# Mutating a minibinder against a DUF2019 domain-containing protein

The target was a DUF2019 domain-containing protein from Pseudomonadota.

Target sequence: MKFNNVAQAIQYFEKYSDIHGKATLEGNYKLANSSYKKIVSAKNYLLSMDEIDSLEVLLHSKSNSVINWAASYLLFSKNFSEISQEKLAEIANTSDIFGLAAETILSEWKLGNLSLEN

Starting binder sequence: MTKEEELREKVEEALMIAKRLEILPYIDTFGGGGKNRKGLLEAGIKINLKRLEETIEEAEEIYEEIAEEEREQ

Predicted starting complex, target first:
Amino acid sequence: MKFNNVAQAIQYFEKYSDIHGKATLEGNYKLANSSYKKIVSAKNYLLSMDEIDSLEVLLHSKSNSVINWAASYLLFSKNFSEISQEKLAEIANTSDIFGLAAETILSEWKLGNLSLEN
Amino acid sequence: MTKEEELREKVEEALMIAKRLEILPYIDTFGGGGKNRKGLLEAGIKINLKRLEETIEEAEEIYEEIAEEEREQ
């Protein structure tokens, strides 16, 4: 995917983060994995533009999947790492698959096992 | 909510976790689809298994409360 600007990349990231979550709920791993690639391409564009922090708006999404995806990358932001940890901890208290995912993200972050490279 | 309804909700939660465990090996997730996929998969499995164990323990506690109430009637 070629992106024309940061706003387009954020909209694309949001769309496919939400689709990834819904596909995961349904066990539709082909759709989940194609959505994964699209999320990564938007993230790579944002990194190339030094604009990863622009994902901050997505921390207010109604979709916990979108929040989990945005927060995973914002953990590496000097400006938004702490708020991202708080959002993930909040989601980790839910009794659904997105809570389990958020708990995994936080556990691996604290161990130093997460990376912006994917 | 009755104790029987609470038990049913815990069983449904356990089934959801088990379903997630079934699909985790086939799903690429945030930050881990590339270099760190194996480590993140292992961590996800451990966390889901721990939550499944806790959910089953909670369901067992509710069941024992139901059984105790029946013995006292």
């Amino acid at each position: 995917m070629k992106f024309n600007n940061v706003a387009q990349a954020i909209q694309y990231f949001e769309k496919y983060s939400d689709i990834h979550g819904k596909a995961t709920l349904e066990g539709n791993y082909k759709l989940a994995n194609s959505s994964y690639k699209k999320i990564v391409s938007a993230k790579n564009y944002l990194l190339s533009m030094d604009e990863i922090d622009s994902l901050e708006v997505l921390l207010h999404s109604k979709s916990n999947s979108v929040i989990n995806w945005a927060a995973s990358y914002l953990l590496f932001s000097k400006n938004f790492s702490e708020i991202s940890q708080e959002k993930l901890a909040e989601i980790a208290n839910t009794s659904d698959i997105f809570g389990l995912a958020a708990e995994t993200i936080l556990s691996e972050w604290k161990l130093g096992n997460l990376s912006l490279e994917n | 909510m009755t104790k029987e309804e609470e038990l049913r909700e815990k069983v449904e939660e356990a089934l959801m976790i088990a379903k997630r465990l079934e699909i985790l090996p086939y799903i690429d997730t945030f930050g881990g689809g590339g270099k760190n996929r194996k480590g993140l998969l292992e961590a996800g499995i451990k966390i889901n298994l721990k939550r499944l164990e806790e959910t089953i323990e909670e369901a067992e506690e509710i069941y024992e409360e139901i059984a105790e109430e029946e013995r006292e009637q």

Every structure and every effect on binding described here was computed, not measured in an experiment.

## Trial 1: F30P

F30P, in the loop between the binder's helices, was favored by the calculation and became the running best. Phenylalanine had rested against target W69, S72 and I105. Proline kept W69 and I105 and exchanged S72 for N68, while binder L40 gained contact with target T104. Proline restricts the backbone, so it may have steadied the loop while still offering a nonpolar surface.

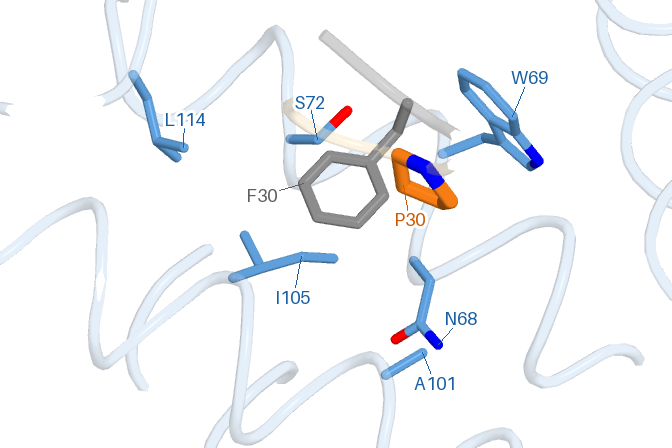
F30P, with the old side chain in gray, the new one in orange and target residues including N68, W69 and I105 in blue. In every panel, a dashed line is a polar contact in that particular model; the text follows the consensus of the predictions, so the two can differ.

## Trial 2: I47L

The calculation was indifferent to I47L in binder helix 2, and isoleucine stayed. Both side chains lay against target E103 and T104, suggesting that either hydrophobic shape could serve. Elsewhere, binder D28 lost its backbone hydrogen bond to target N33.

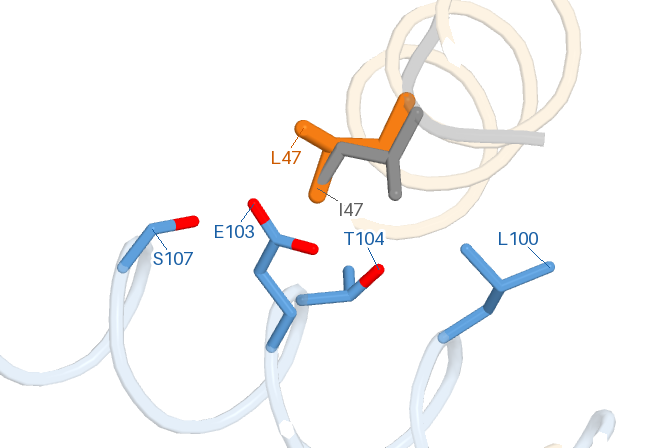
I47L beside target L100, E103, T104 and S107.

## Trial 3: N36A

The loop mutation N36A was disfavored and dropped. Asparagine had hydrogen-bonded to the backbone of target N113 in the starting design, although in the running best it only grazed N113, L114 and S115. The alanine variant could not be placed confidently, so a role for the polar amide remained an inference.

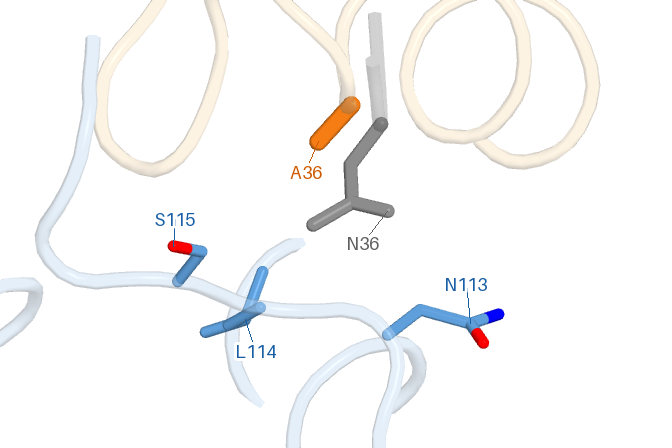
N36A near target N113, L114 and S115.

## Trial 4: K19N and I23P

Together, K19N and I23P in helix 1 were strongly disfavored, and neither was kept. Binder K19 had made no steady contact, whereas I23 had touched target T24 and G27. No reliable complex emerged for the variant. Proline lacks a backbone NH and may have disrupted the helix, but the two mutations were not tested separately.

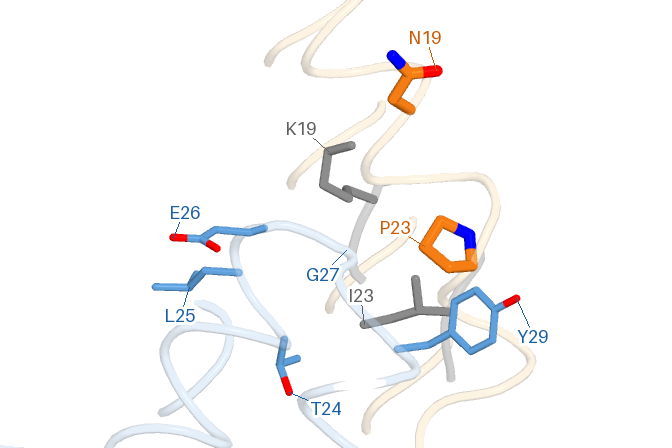
K19N and I23P, with target residues including T24, G27 and Y29.

## Trial 5: N48Y

The calculation disfavored N48Y in helix 2, leaving the running best unchanged. Tyrosine touched target L100, as asparagine had. Elsewhere, binder R20 gained contact with target T24, and binder L40 lost contact with target T104. The larger ring found no new partner, but these shifts did not clearly explain the result.

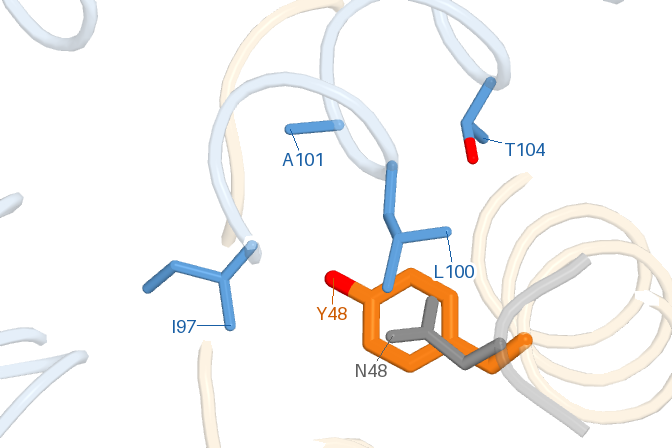
N48Y beside target I97, L100, A101 and T104.

## Trial 6: Y26Q and N36R

Pairing Y26Q in helix 1 with N36R in the loop was disfavored, and both were discarded. Binder Y26 had leaned on target Y29 and made a backbone hydrogen bond to target N33, while binder N36 had brushed target N113 through S115. The variant's position on the target was uncertain. Losing the aromatic ring, replacing the short amide, or both could have been responsible.

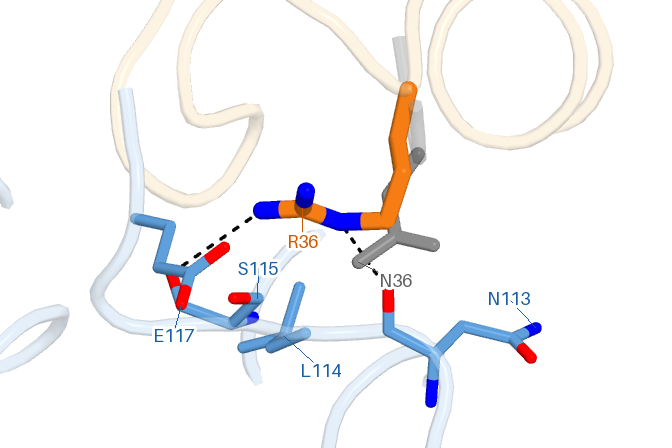
N36R near target N113, L114, S115 and E117.

## Trial 7: A43L

A43L in helix 2 was disfavored by the calculation, so alanine remained. Its methyl group had sat against target E108. Leucine may have been too bulky for that spot, though there was no trustworthy model of the variant to show a clash.

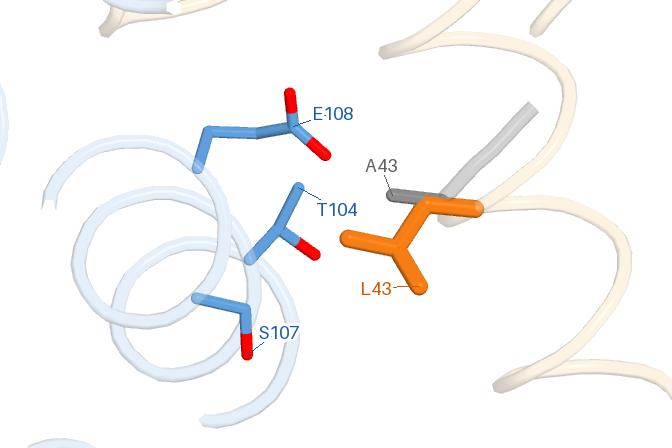
A43L beside target T104, S107 and E108.

## Trial 8: N36V

N36V in the binder loop was disfavored and set aside. Asparagine had only skimmed target N113, L114 and S115, yet with valine the binder had no well-defined placement. Taken with N36A, this suggested that asparagine's hydrogen bonding or backbone preferences suited the loop better than a small nonpolar residue did.

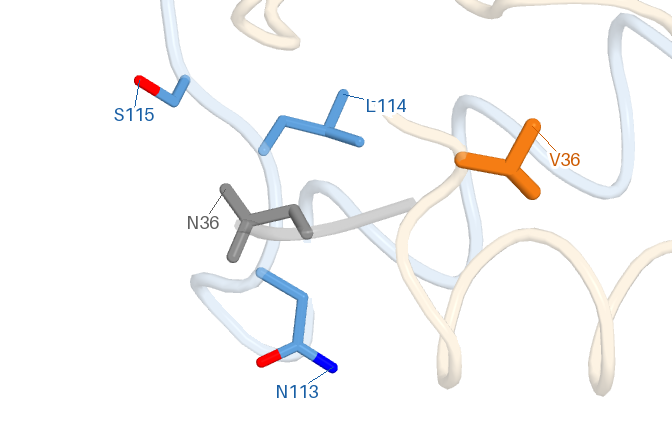
N36V, with the variant laid onto the earlier design's pose, near target N113, L114 and S115.

## Trial 9: P30V

The calculation disfavored the loop mutation P30V, and proline was retained. It had contacted target N68, W69 and I105, whereas the valine complex was too uncertain to interpret. Valine is also small and nonpolar, so proline's advantage over both it and phenylalanine plausibly came from shaping the backbone.

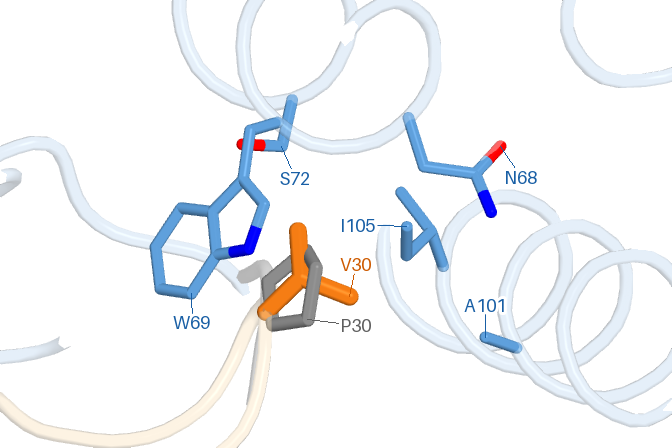
P30V among target N68, W69, S72, A101 and I105.

## Trial 10: I17W and R51G

I17W in helix 1, combined with R51G in helix 2, was heavily disfavored and not carried forward. Both original residues had touched target L100, and R51 had also formed a salt bridge with target E103. The variant gave no dependable arrangement. Tryptophan may have crowded the interface, while glycine removed a charge and may have loosened the helix, but their effects could not be separated.

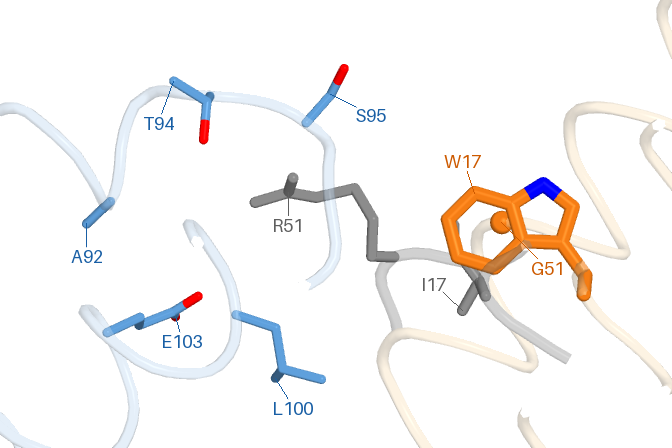
I17W and R51G, with target residues including S95, L100 and E103.

## Trial 11: L40F

L40F in helix 2 was favored and entered the running best. Leucine had reached target T104 and E108, and phenylalanine extended that contact to I105 and L114. The broader ring probably covered this hydrophobic patch more fully. That apparently outweighed the loss of binder I23's contact with target T24 and of binder D28's backbone hydrogen bond to target N33.

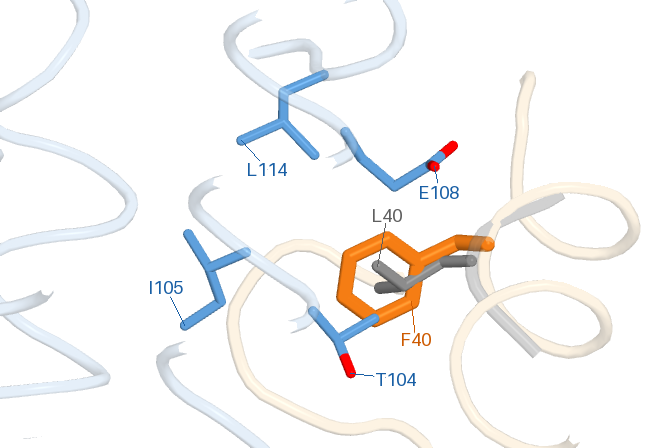
L40F among target T104, I105, E108 and L114.

## Trial 12: N48Y

Tried again on the binder that now carried F40, N48Y was neither favored nor disfavored and was not adopted. Either residue touched target L100, and binder D28 regained its backbone hydrogen bond to target N33. The contrast with trial 5 showed that a mutation's predicted effect could depend on the surrounding sequence.

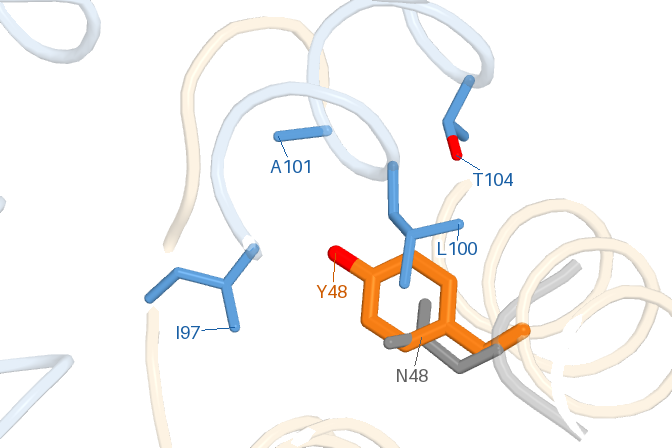
N48Y near target I97, L100, A101 and T104.

## Trial 13: G44H

The calculation favored G44H in helix 2, and it was carried forward. Glycine had scarcely reached target T104, whereas histidine settled against both A101 and T104, presumably filling vacant space. Target T24 also gained a hydrogen bond from binder R20 and contacts with binder I23 and I27, so some of the benefit may have arisen away from the mutation.

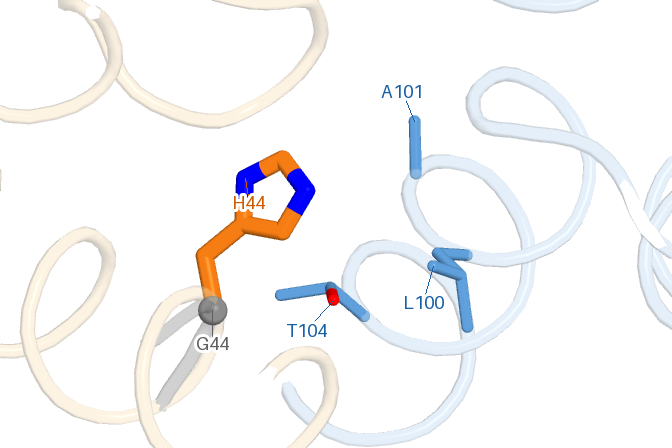
G44H beside target L100, A101 and T104.

## Trial 14: K35Y

K35Y in the loop was strongly disfavored, so lysine stayed. It had lightly touched target S115 and E117. Tyrosine lay against target E108, N113 and L114 and made a backbone-to-backbone hydrogen bond with S115, while binder D28 regained its bond to target N33. However, binder R20 lost its hydrogen bond to target T24, and binder P30 lost target N68 and I105. The new contacts may have come at the expense of more useful ones.

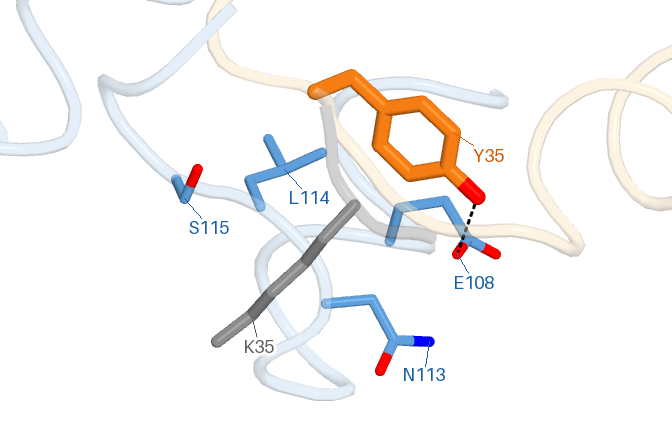
K35Y, with the old binder laid onto the new pose, near target E108, N113, L114 and S115.

## Trial 15: R20F

R20F in helix 1 was favored by the calculation and joined the running best. Arginine had hydrogen-bonded to target T24 and touched I97. Phenylalanine packed against both, although binder P30 lost contact with target I105. An aromatic ring probably suited the isoleucine and the threonine's methyl group better than a flexible, charged side chain did.

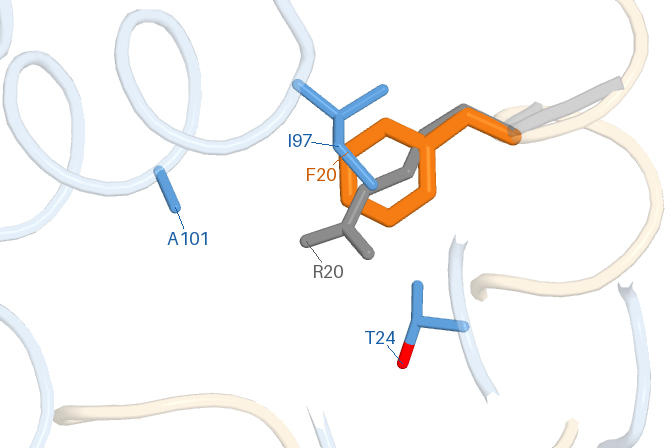
R20F beside target T24, I97 and A101.

## Trial 16: I27D

The loop mutation I27D was disfavored and left behind. Isoleucine had rested on target Y29. Aspartate instead contacted target T24 and hydrogen-bonded to H20 and T24, and binder D28 recovered its backbone bond to target N33. The added bonds apparently did not repay the lost hydrophobic contact and the cost of stripping water from a carboxylate.

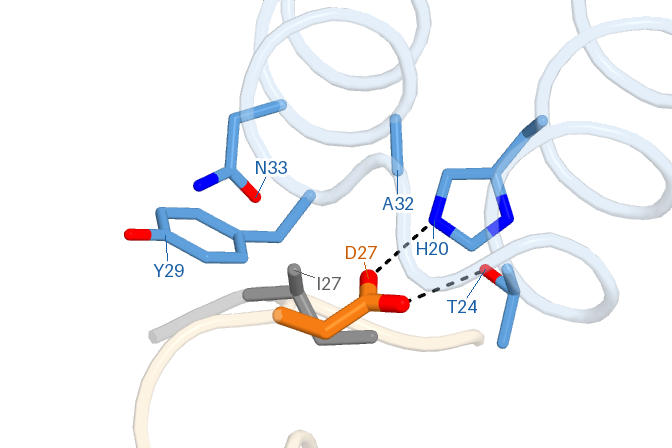
I27D among target H20, T24, Y29, A32 and N33.

## Trial 17: N48M

N48M in helix 2 made no appreciable difference to the calculation, and the running best stood. Methionine met target L100 just as asparagine had, and binder P30 regained target I105. As with tyrosine, a larger and more hydrophobic side chain seemed to offer no advantage here.

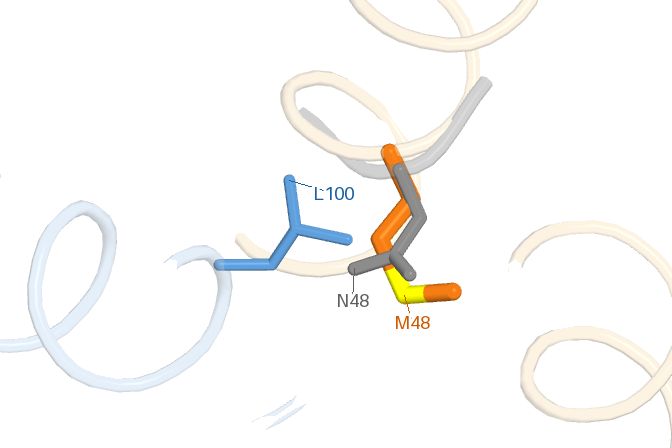
N48M beside target L100.

## Trial 18: G31L

The calculation sharply disfavored G31L in the loop, and glycine was kept. It had barely reached target S72 and L114, whereas leucine engaged S72, Y73 and F76. Binder M16 gained target S95 and L100, and binder I17 also gained L100.

In exchange, binder F20 lost target T24, binder P30 lost target N68, and binder N36 lost its hydrogen bond to the backbone of target N113. Such widespread changes suggested that making room for leucine had shifted the binder into a poorer fit.

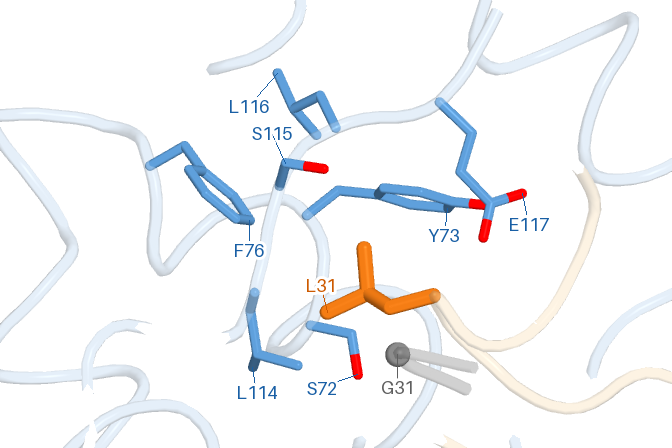
G31L, with target residues including S72, Y73, F76 and L114.

## Trial 19: D28S and N48S

D28S in the loop and N48S in helix 2 were favored as a pair, and both were kept. Like aspartate, binder S28 touched target Y36 and made a backbone hydrogen bond to H20. Binder S48 only grazed target L100, against which asparagine had packed. Binder I17 gained contact with L100, and binder G33 gained a backbone hydrogen bond to target Y36. Smaller side chains may have let neighboring residues settle closer, but neither mutation could be credited alone.

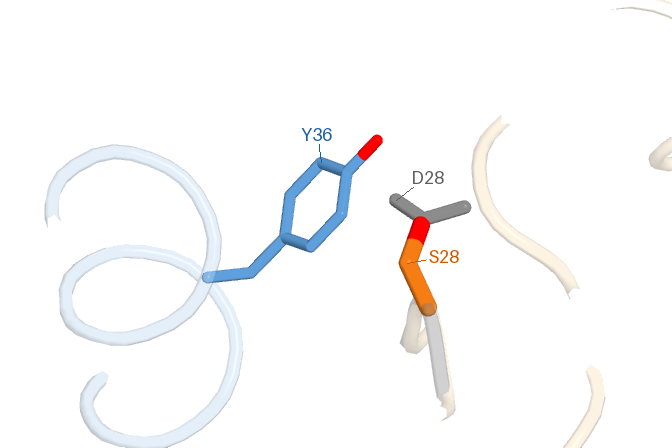
D28S beside target Y36.

## The overall best design

The design from trial 19 was the overall best, and the calculation strongly favored it over the start. It carried R20F, D28S, F30P, L40F, G44H and N48S, and its interface was predicted with confidence.

Final binder sequence: MTKEEELREKVEEALMIAKFLEILPYISTPGGGGKNRKGFLEAHIKISLKRLEETIEEAEEIYEEIAEEEREQ

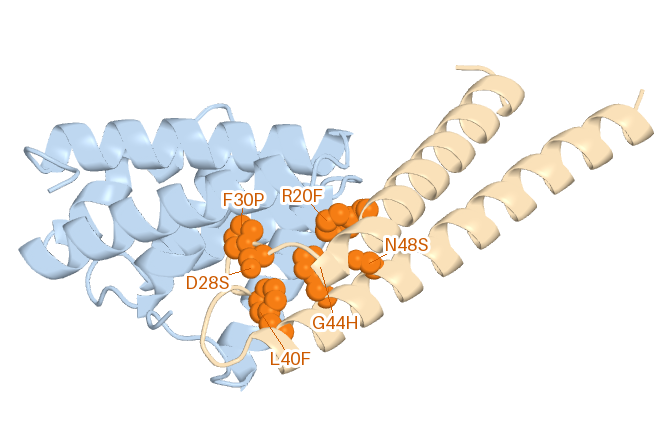
The whole final complex, with the target in pale blue, the binder in pale orange and side chains that differ from the start as orange spheres.

## What this target wants from a binder

The predictions favored rings on the binder's helices where they could cover nonpolar target surface: F20 against target T24, I97 and L100, F40 against T104, I105, E108 and L114, and H44 against A101 and T104. Added bulk did not help everywhere. Binder position 43 preferred alanine to leucine, position 47 accepted isoleucine or leucine, and position 48 gained nothing from tyrosine or methionine.

In the binder loop, the predictions favored proline at 30 against target N68 and W69, hydrophobic isoleucine at 27 against target Y29, and glycine at 31. They also favored keeping binder K35 and N36, which in the final model formed a salt bridge with target E117 and a hydrogen bond to the backbone of target N113, respectively. The serines at binder positions 28 and 48 were supported only as a pair.

Binder M16, I17, I23, Y26 and R51 also lined the modelled interface, but none was mutated alone, so their individual requirements remained open.

The predictions argued against bulky residues at binder positions 31 and 35, a negative charge at 27, valine at 30 and small nonpolar residues at 36. Less certainly, they also argued against putting proline or glycine at contact positions within the helices. New contacts alone did not ensure better predicted binding, especially when they displaced existing ones.